The target is a JAB domain-containing protein from Nitrososphaeria.

Target sequence: MDFGFLGGKKNKDPDQNRRKKKTIAITQNVINGLISYAKMHHPFEGILILGGERKKTEIFINNLVIPPFSVHGPFYSGFPINELPFDLNYLGTAHSHPSGSSQPSLEDLNHFYGIISIIICHPYEEEDIHAYDSQGREVLFERRN

Starting binder sequence: QSLKEILGDDDDDPVTLLLQILYFFFERMGLEGRKMVLRQVERLMNYYPPGSKDYKKAKKVYDYMRDEINQ

Modelled complex:
Amino acid sequence: MDFGFLGGKKNKDPDQNRRKKKTIAITQNVINGLISYAKMHHPFEGILILGGERKKTEIFINNLVIPPFSVHGPFYSGFPINELPFDLNYLGTAHSHPSGSSQPSLEDLNHFYGIISIIICHPYEEEDIHAYDSQGREVLFERRN
Amino acid sequence: QSLKEILGDDDDDPVTLLLQILYFFFERMGLEGRKMVLRQVERLMNYYPPGSKDYKKAKKVYDYMRDEINQ
């Protein structure tokens, strides 16, 4: 009578302990801004800069910044191009995928910069927002007020 | 020498993070956009005292981007 003794224990994989991910929090205003910006730019890619606060175990995203170097042409402007403020904490970028794919492209993975990257894919709803760490691995996020 | 080697892997440093984000845009843009990014890097460099650690890091990125534009 040894059927109970034949069960193997699952050992913890050492690599799993090294893949620990930080907690990501995103404010509702940023979520709404991502959705609105992506829809406004569809079917073209929209790109935004993420700002917020960085803690040892949490990344808190509470700002969206429109890049001040848009290439709409010199007279988009009739107005001064906004200067990038240096008193904000910048965390990474967000961009839209009109194709509907949530996956970072090979180009995105080769050029991933910052500590967080967000992709919002068509049809641009809250459930279409995906966050990735600096290694291109998807991370869960929570909505904050 | 690549820009990632110039910046290192200090992802806790706010200046390094901002320079990495500016490099992200630099690589995705055409010539006119790259010139606009270079201007932002110059502004960032001059935000710090000459000879400071942050000035030197931004200057290395500035010189790299300027040379890429002038190729």
């Amino acid at each position: 009578m040894d059927f109970g003794f034949l069960g193997g224990k699952k050992n913890k994989d050492p690599d799993q302990n090294r893949r620990k991910k930080k907690t990501i929090a995103i404010t509702q205003n940023v979520i709404n801004g991502l959705i609105s910006y992506a829809k406004m730019h569809h079917p073209f890619e929209g790109i935004l800069i993420l700002g917020g606060e960085r803690k040892k175990t949490e990344i808190f995203i509470n700002n969206l910044v429109i890049p001040p170097f848009s290439v709409h042409g010199p007279f988009y402007s009739g107005f001064p191009i906004n200067e990038l403020p240096f008193d904000l904490n910048y965390l990474g970028t967000a961009h839209s995928h009109p194709s509907g794919s949530s996956q970072p492209s090979l180009e995105d993975l080769n050029h991933f910069y910052g500590i967080i990257s967000i992709i919002i894919c068509h049809p641009y709803e809250e459930e279409d927002i995906h966050a990735y760490d600096s290694q291109g691995r998807e991370v869960l996020f929570e909505r904050r007020n | 020498q690549s820009l990632k080697e110039i910046l290192g892997d200090d992802d806790d440093d706010p200046v390094t993070l901002l320079l990495q984000i500016l490099y992200f845009f630099f690589e995705r843009m055409g010539l006119e956009g790259r010139k606009m990014v270079l201007r932002q890097v110059e502004r960032l460099m001059n935000y710090y005292p000459p000879g400071s650690k942050d000035y030197k890091k931004a200057k290395k990125v500035y010189d790299y981007m300027r040379d890429e534009i002038n190729q």

All the structures here are models, so every effect on binding is computed rather than measured.

## Mutant 1: F24I and Y47E

Together, F24I and Y47E are predicted to leave the binder far less able to bind the target. In the starting design, our current lead, binder Phe24 in helix 2 rests on target Thr93 and Tyr113, while binder Tyr47 in helix 3 meets target Phe86. Glutamate seems a poor partner for that nonpolar ring, but the mutant has no reliable pose, and we cannot separate the two effects.

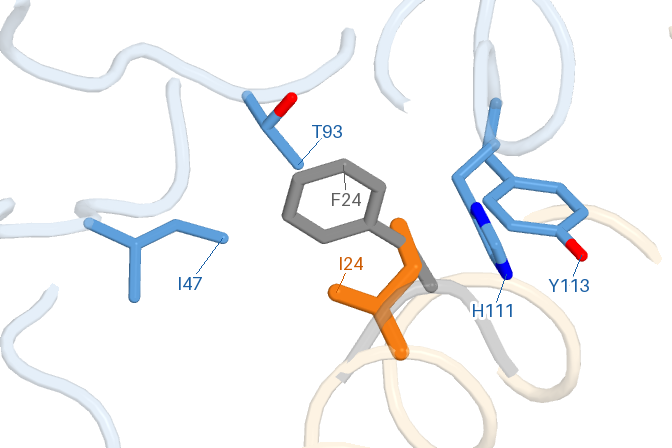
F24I near target Ile47, Thr93, His111 and Tyr113, with the old side chain gray, the new one orange and target residues blue. The close-ups each come from a single predicted structure, whose polar contacts are dashed; the discussion ignores those that don't recur across predictions.

## Mutant 2: V37Y

In the model, the binder bearing V37Y engages the target less tightly than the current lead does. Binder Val37, in helix 3, sits against target Phe69. Tyrosine could in principle stack on that ring, but it needs much more room than valine. Crowding is plausible, although the mutant's placement is too uncertain to show it.

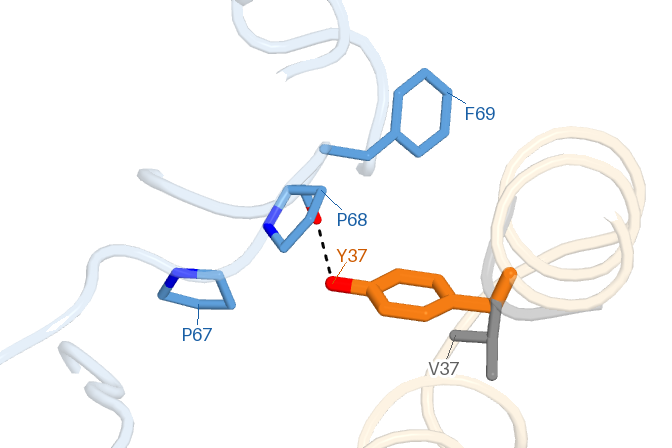
V37Y beside target Pro67, Pro68 and Phe69.

## Mutant 3: Y47F

In silico, Y47F should lower affinity for the target. This mutation keeps the ring that binder Tyr47 lays against target Phe86 and removes only the hydroxyl. We know of no hydrogen bond from that hydroxyl to the target, and the mutant yields no dependable pose, so the contacts leave the loss unexplained.

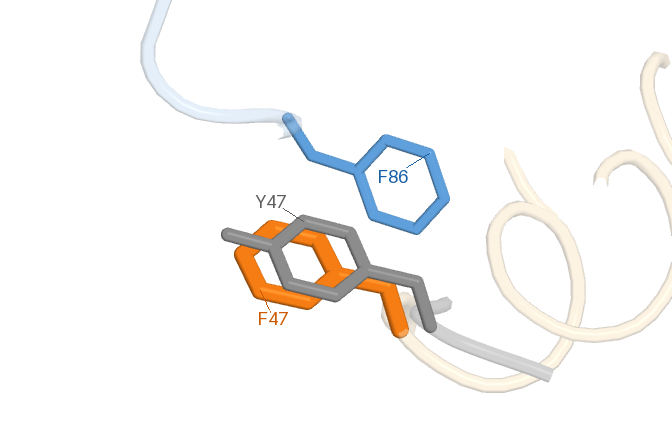
Y47F with target Phe86.

## Mutant 4: Y23P and Y47R

When Y23P and Y47R are modeled, the complex is strongly destabilized, and its geometry becomes uncertain. Binder Tyr23 has no consistent target contact, but it lies within helix 2, where proline would remove a backbone hydrogen bond and could cause a kink. Arginine at binder position 47 gives up the aromatic ring facing target Phe86. Either change could be responsible.

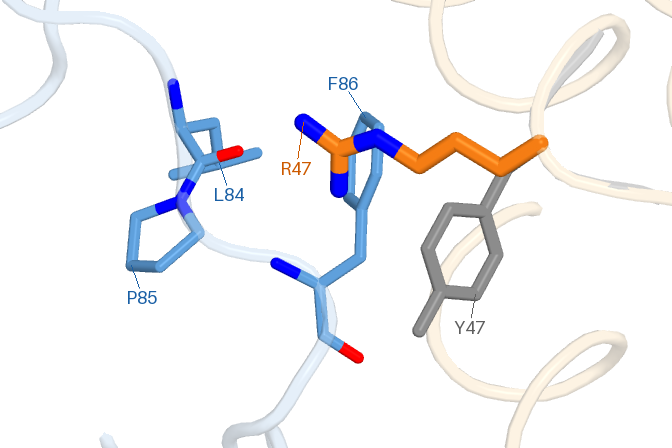
Y47R near target Leu84, Pro85 and Phe86, with the mutant laid onto the earlier design's pose.

## Mutant 5: L18D

For the L18D mutant, predicted affinity declines sharply. Binder Leu18, in helix 2, nestles against target Phe86 and Tyr90. Aspartate is shorter and charged, and taking it out of water to sit between aromatic rings is costly. That is a likely explanation, though we have no trustworthy pose to check it against.

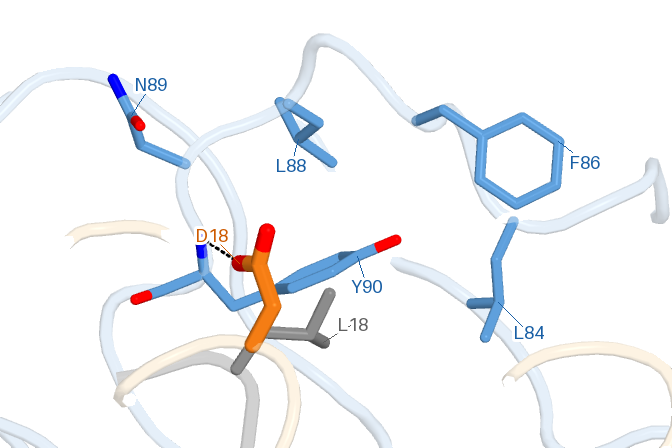
L18D among target Leu84, Phe86, Leu88, Asn89 and Tyr90.

## Mutant 6: L44I

L44I is expected to leave the binder much less able to bind. Binder Leu44, in helix 3, also presses on target Phe86. Isoleucine is just as large and greasy, but it branches closer to the backbone. The mutant cannot be placed with confidence, so we can only infer that this spot cares about shape as well as hydrophobicity.

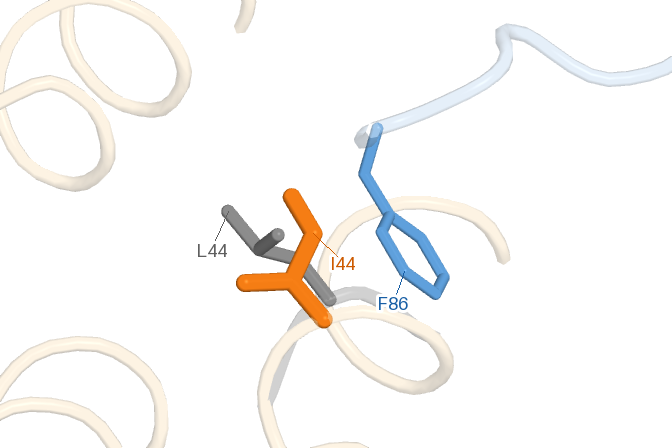
L44I next to target Phe86.

## Mutant 7: I21S

The binder bearing I21S is computed to hold the target far less tightly than the current lead does. From helix 2, binder Ile21 covers target Ile49, Tyr90, Gly92 and Thr93, a patch made largely of strand residues. A small, polar serine probably leaves that surface poorly covered, and no convincing pose emerges for it.

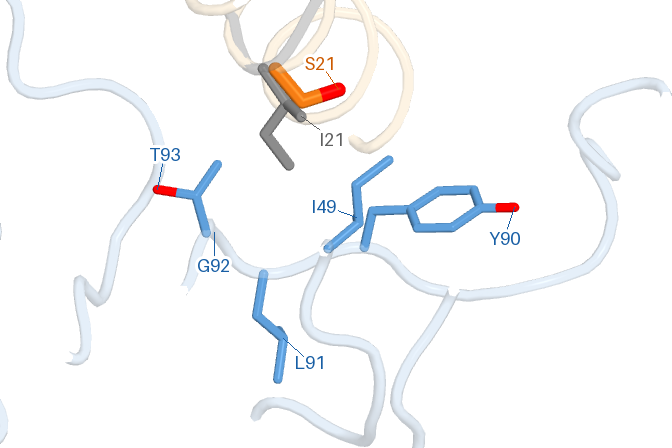
I21S near target Ile49, Tyr90, Leu91, Gly92 and Thr93, with the mutant superimposed on the earlier design's pose.

## Mutant 8: Y23W and Q40Y

In silico, Y23W with Q40Y should weaken binding. Binder Tyr23 has no regular contact to lose. Binder Gln40, in helix 3, touches target Pro68 and Phe69 and hydrogen-bonds to the backbone of target Leu84. Tyrosine may be too bulky among those loops, but the pose is unresolved, and the tryptophan could contribute too.

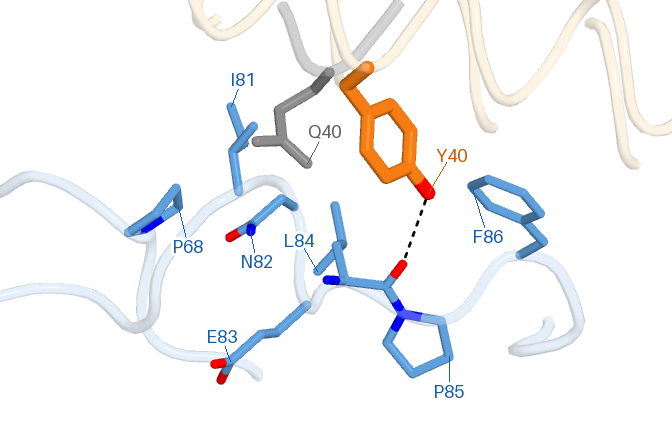
Q40Y with target Pro68 and the stretch from Ile81 to Phe86.

## Mutant 9: L17K, F24L and R28V

Modeling L17K, F24L and R28V together greatly destabilizes the complex. All three lie in binder helix 2. Lysine puts a charge where binder Leu17 meets target Gly114, and leucine replaces the ring lying on target Thr93 and Tyr113. Valine cannot make the salt bridges from binder Arg28 to target Glu45 and Asp108. With no settled pose, we cannot apportion the loss.

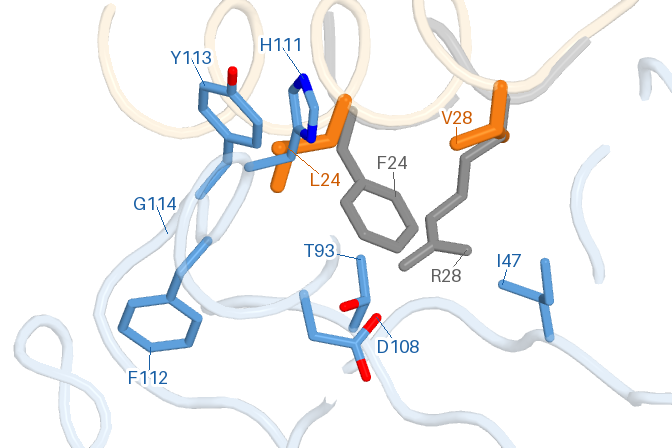
R28V and F24L near target Ile47, Thr93, Asp108 and His111 to Gly114, with the mutant laid onto the earlier design's pose.

## Mutant 10: L18I

For the L18I mutant, computed affinity falls. Isoleucine keeps binder position 18 nonpolar, and the penalty is milder than with aspartate. The pose is still doubtful, but the comparison suggests that target Phe86 and Tyr90 favor both the greasiness of leucine and its particular shape.

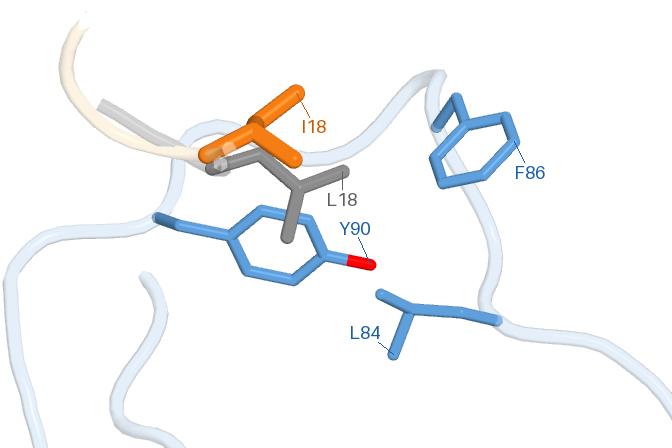
L18I beside target Leu84, Phe86 and Tyr90.

## Mutant 11: L44G

L44G is predicted to leave the binder far less able to bind. Glycine removes the side chain that binder Leu44 sets against target Phe86, and it may loosen helix 3. The model offers no firm placement. Taken with L44I, this suggests that the position needs a side chain shaped much like leucine.

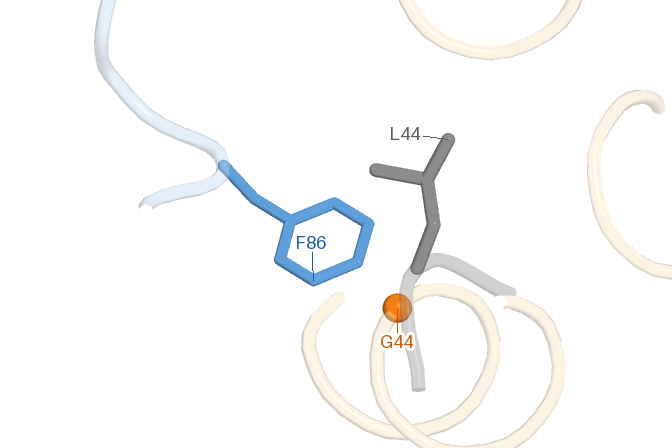
L44G facing target Phe86.

## Mutant 12: L17V and M29E

The binder bearing L17V and M29E is predicted to engage the target more tightly than the current lead does. Binder position 17 switches partners, from target Gly114 with leucine to target Leu91 with valine. In a binder loop, Met29 lies against target Phe69, whereas Glu29 only grazes target Phe69 and Ser70. The new nonpolar pairing may help, but neither mutation is tested alone. We carry both forward.

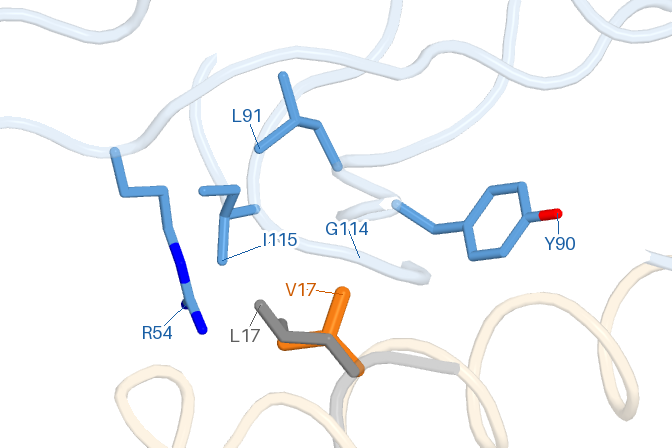
L17V among target Arg54, Tyr90, Leu91, Gly114 and Ile115.

## Mutant 13: Q40T

In silico, Q40T should raise affinity. In the current lead, binder Gln40 touches target Phe69 and Glu83 and hydrogen-bonds to the backbone of target Asn82 and Leu84. Threonine gives up those bonds and tucks against target Phe69, Leu84 and Phe86. A compact side chain seems to suit this nonpolar nook well enough to outweigh the lost bonds. This mutant becomes the current lead.

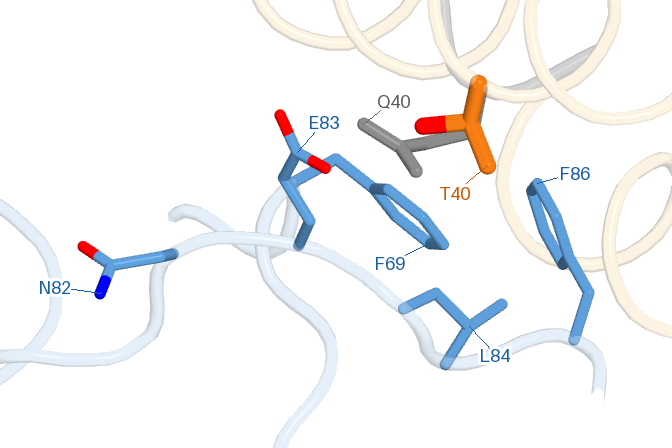
Q40T with target Phe69, Asn82, Glu83, Leu84 and Phe86.

## Mutant 14: L22V

When L22V is modeled, the complex is destabilized. Binder position 22, in helix 2, reaches target Phe69 with either side chain. Elsewhere, binder Phe24 picks up target Ile47, while binder Thr40 loses touch with target Leu84. The shorter valine may shift how the helices sit on the target. We keep the leucine.

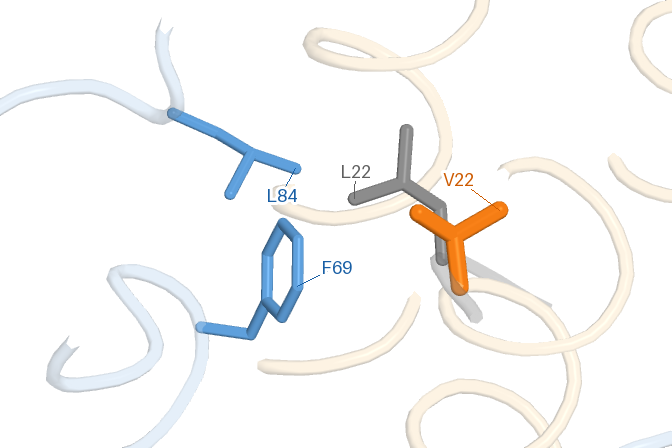
L22V near target Phe69 and Leu84.

## Mutant 15: F24G

For the F24G mutant, predicted affinity improves. The binder loses the ring resting on target Thr93 and Tyr113, and Gly24 instead makes a backbone hydrogen bond to target Tyr113. Binder Gln20 also loses its bond to the backbone of target Gly114. Perhaps removing the side chain lets helix 2 settle closer, which isoleucine or leucine would not allow. The ring is evidently dispensable, and Gly24 joins the current lead.

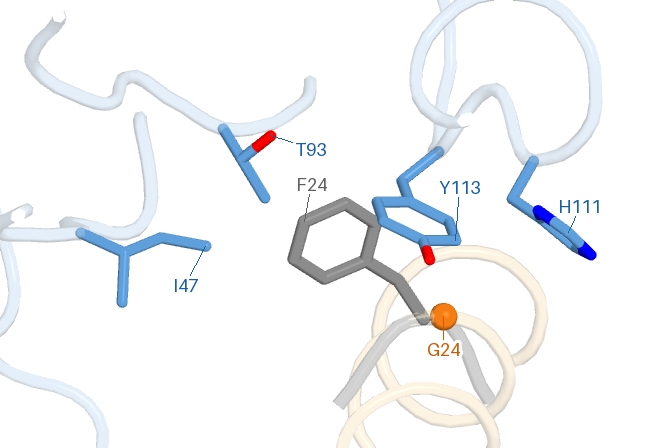
F24G beside target Ile47, Thr93, His111 and Tyr113.

## Mutant 16: D11A, L18R and T40V

D11A, L18R and T40V together are expected to leave the binder much less able to bind. In a binder loop, Ala11 keeps the backbone hydrogen bond to target Arg54, but the contact with target Ile115 goes. Binder Arg18 lies on target Phe86 and Tyr90 and bonds to the backbone of target Phe86 and Leu88. Binder Val40 keeps threonine's partners and adds target Ile81.

Other contacts form too, but binder Val17 leaves target Leu91, and binder Arg28 loses its salt bridge to target Glu45. A charge at position 18 is a reasonable suspect, given L18D, though it is not isolated here. New contacts alone do not make a better design, and we keep none of these mutations.

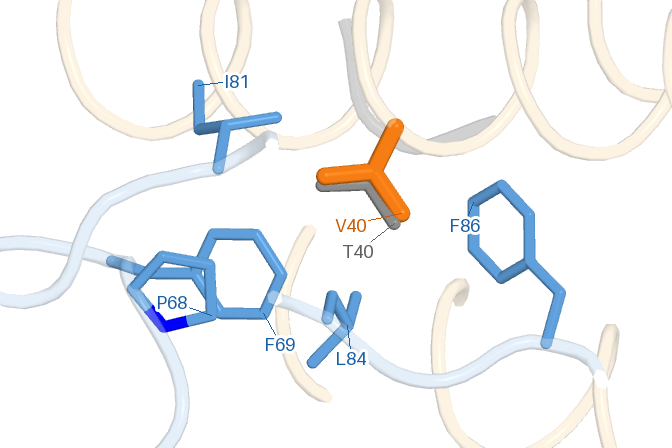
T40V among target Pro68, Phe69, Ile81, Leu84 and Phe86.

## Mutant 17: D9T, P14Q and M36A

The binder bearing D9T, P14Q and M36A is computed to engage the target more tightly than the current lead does. Binder position 9, in a loop, has no lasting target contact either way. In helix 2, binder Gln14 rests on target Asn89, which proline only brushes. In helix 3, binder Ala36 still reaches target Phe69 despite its smaller size.

The backbone hydrogen bond to target Arg54 passes from binder Asp11 to Asp12, and Asp11 leaves target Ile115. Binder Leu18 regains target Phe86, and binder Arg43 bonds to the backbone of target Leu84. The helices may be better seated, but no single mutation can take the credit. All three are kept.

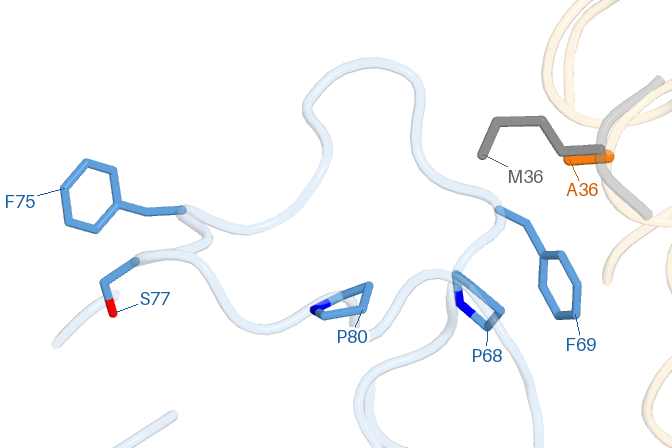
M36A near target Pro68, Phe69, Phe75, Ser77 and Pro80.

## What this target wants from a binder

The best design overall carries D9T, P14Q, L17V, F24G, M29E, M36A and Q40T. It is predicted to bind far better than the starting design, and its interface is modeled with confidence.

Final binder sequence: QSLKEILGTDDDDQVTVLLQILYGFFEREGLEGRKAVLRTVERLMNYYPPGSKDYKKAKKVYDYMRDEINQ

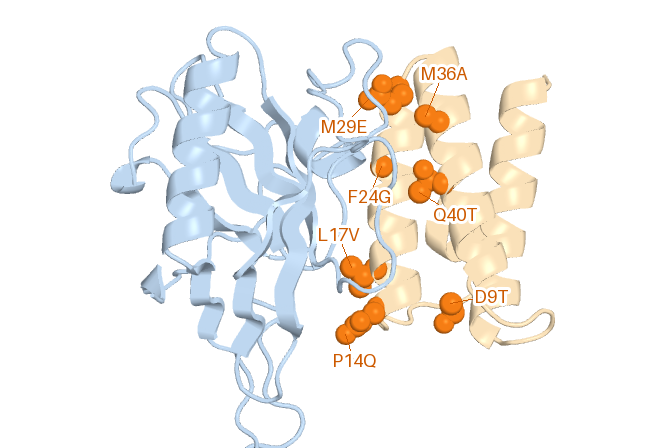
The whole final complex, with the target pale blue, the binder pale orange and the side chains that differ from the start as orange spheres.

The predictions favor a closely fitted nonpolar core around target Phe69, Phe86 and Tyr90. On the binder, that means leucine at 18, 22 and 44, isoleucine at 21, valine at 37 and tyrosine at 47. Binder Phe25, never mutated here, spans target Ile47, Ile49, Pro67, Phe69 and Thr93. Smaller side chains are favored in places, namely glycine at binder position 24 and threonine at 40. Val17, Gln14, Glu29 and Ala36 also belong to improved binders, though only in combination with other changes.

Around that core, the final model pairs binder Asp12 with target Arg54, binder Arg28 with target Glu45, and binder Arg43 with target Glu83. Binder Glu27 hydrogen-bonds to target Tyr113. These polar partners look worth keeping, although none is tested alone.

On the binder, the predictions argue against charge at 18, a small polar residue at 21, a bulky ring at 37 and glycine at 44. They also caution against swaps that merely look conservative, since L18I, L22V, L44I and Y47F all lower the computed affinity.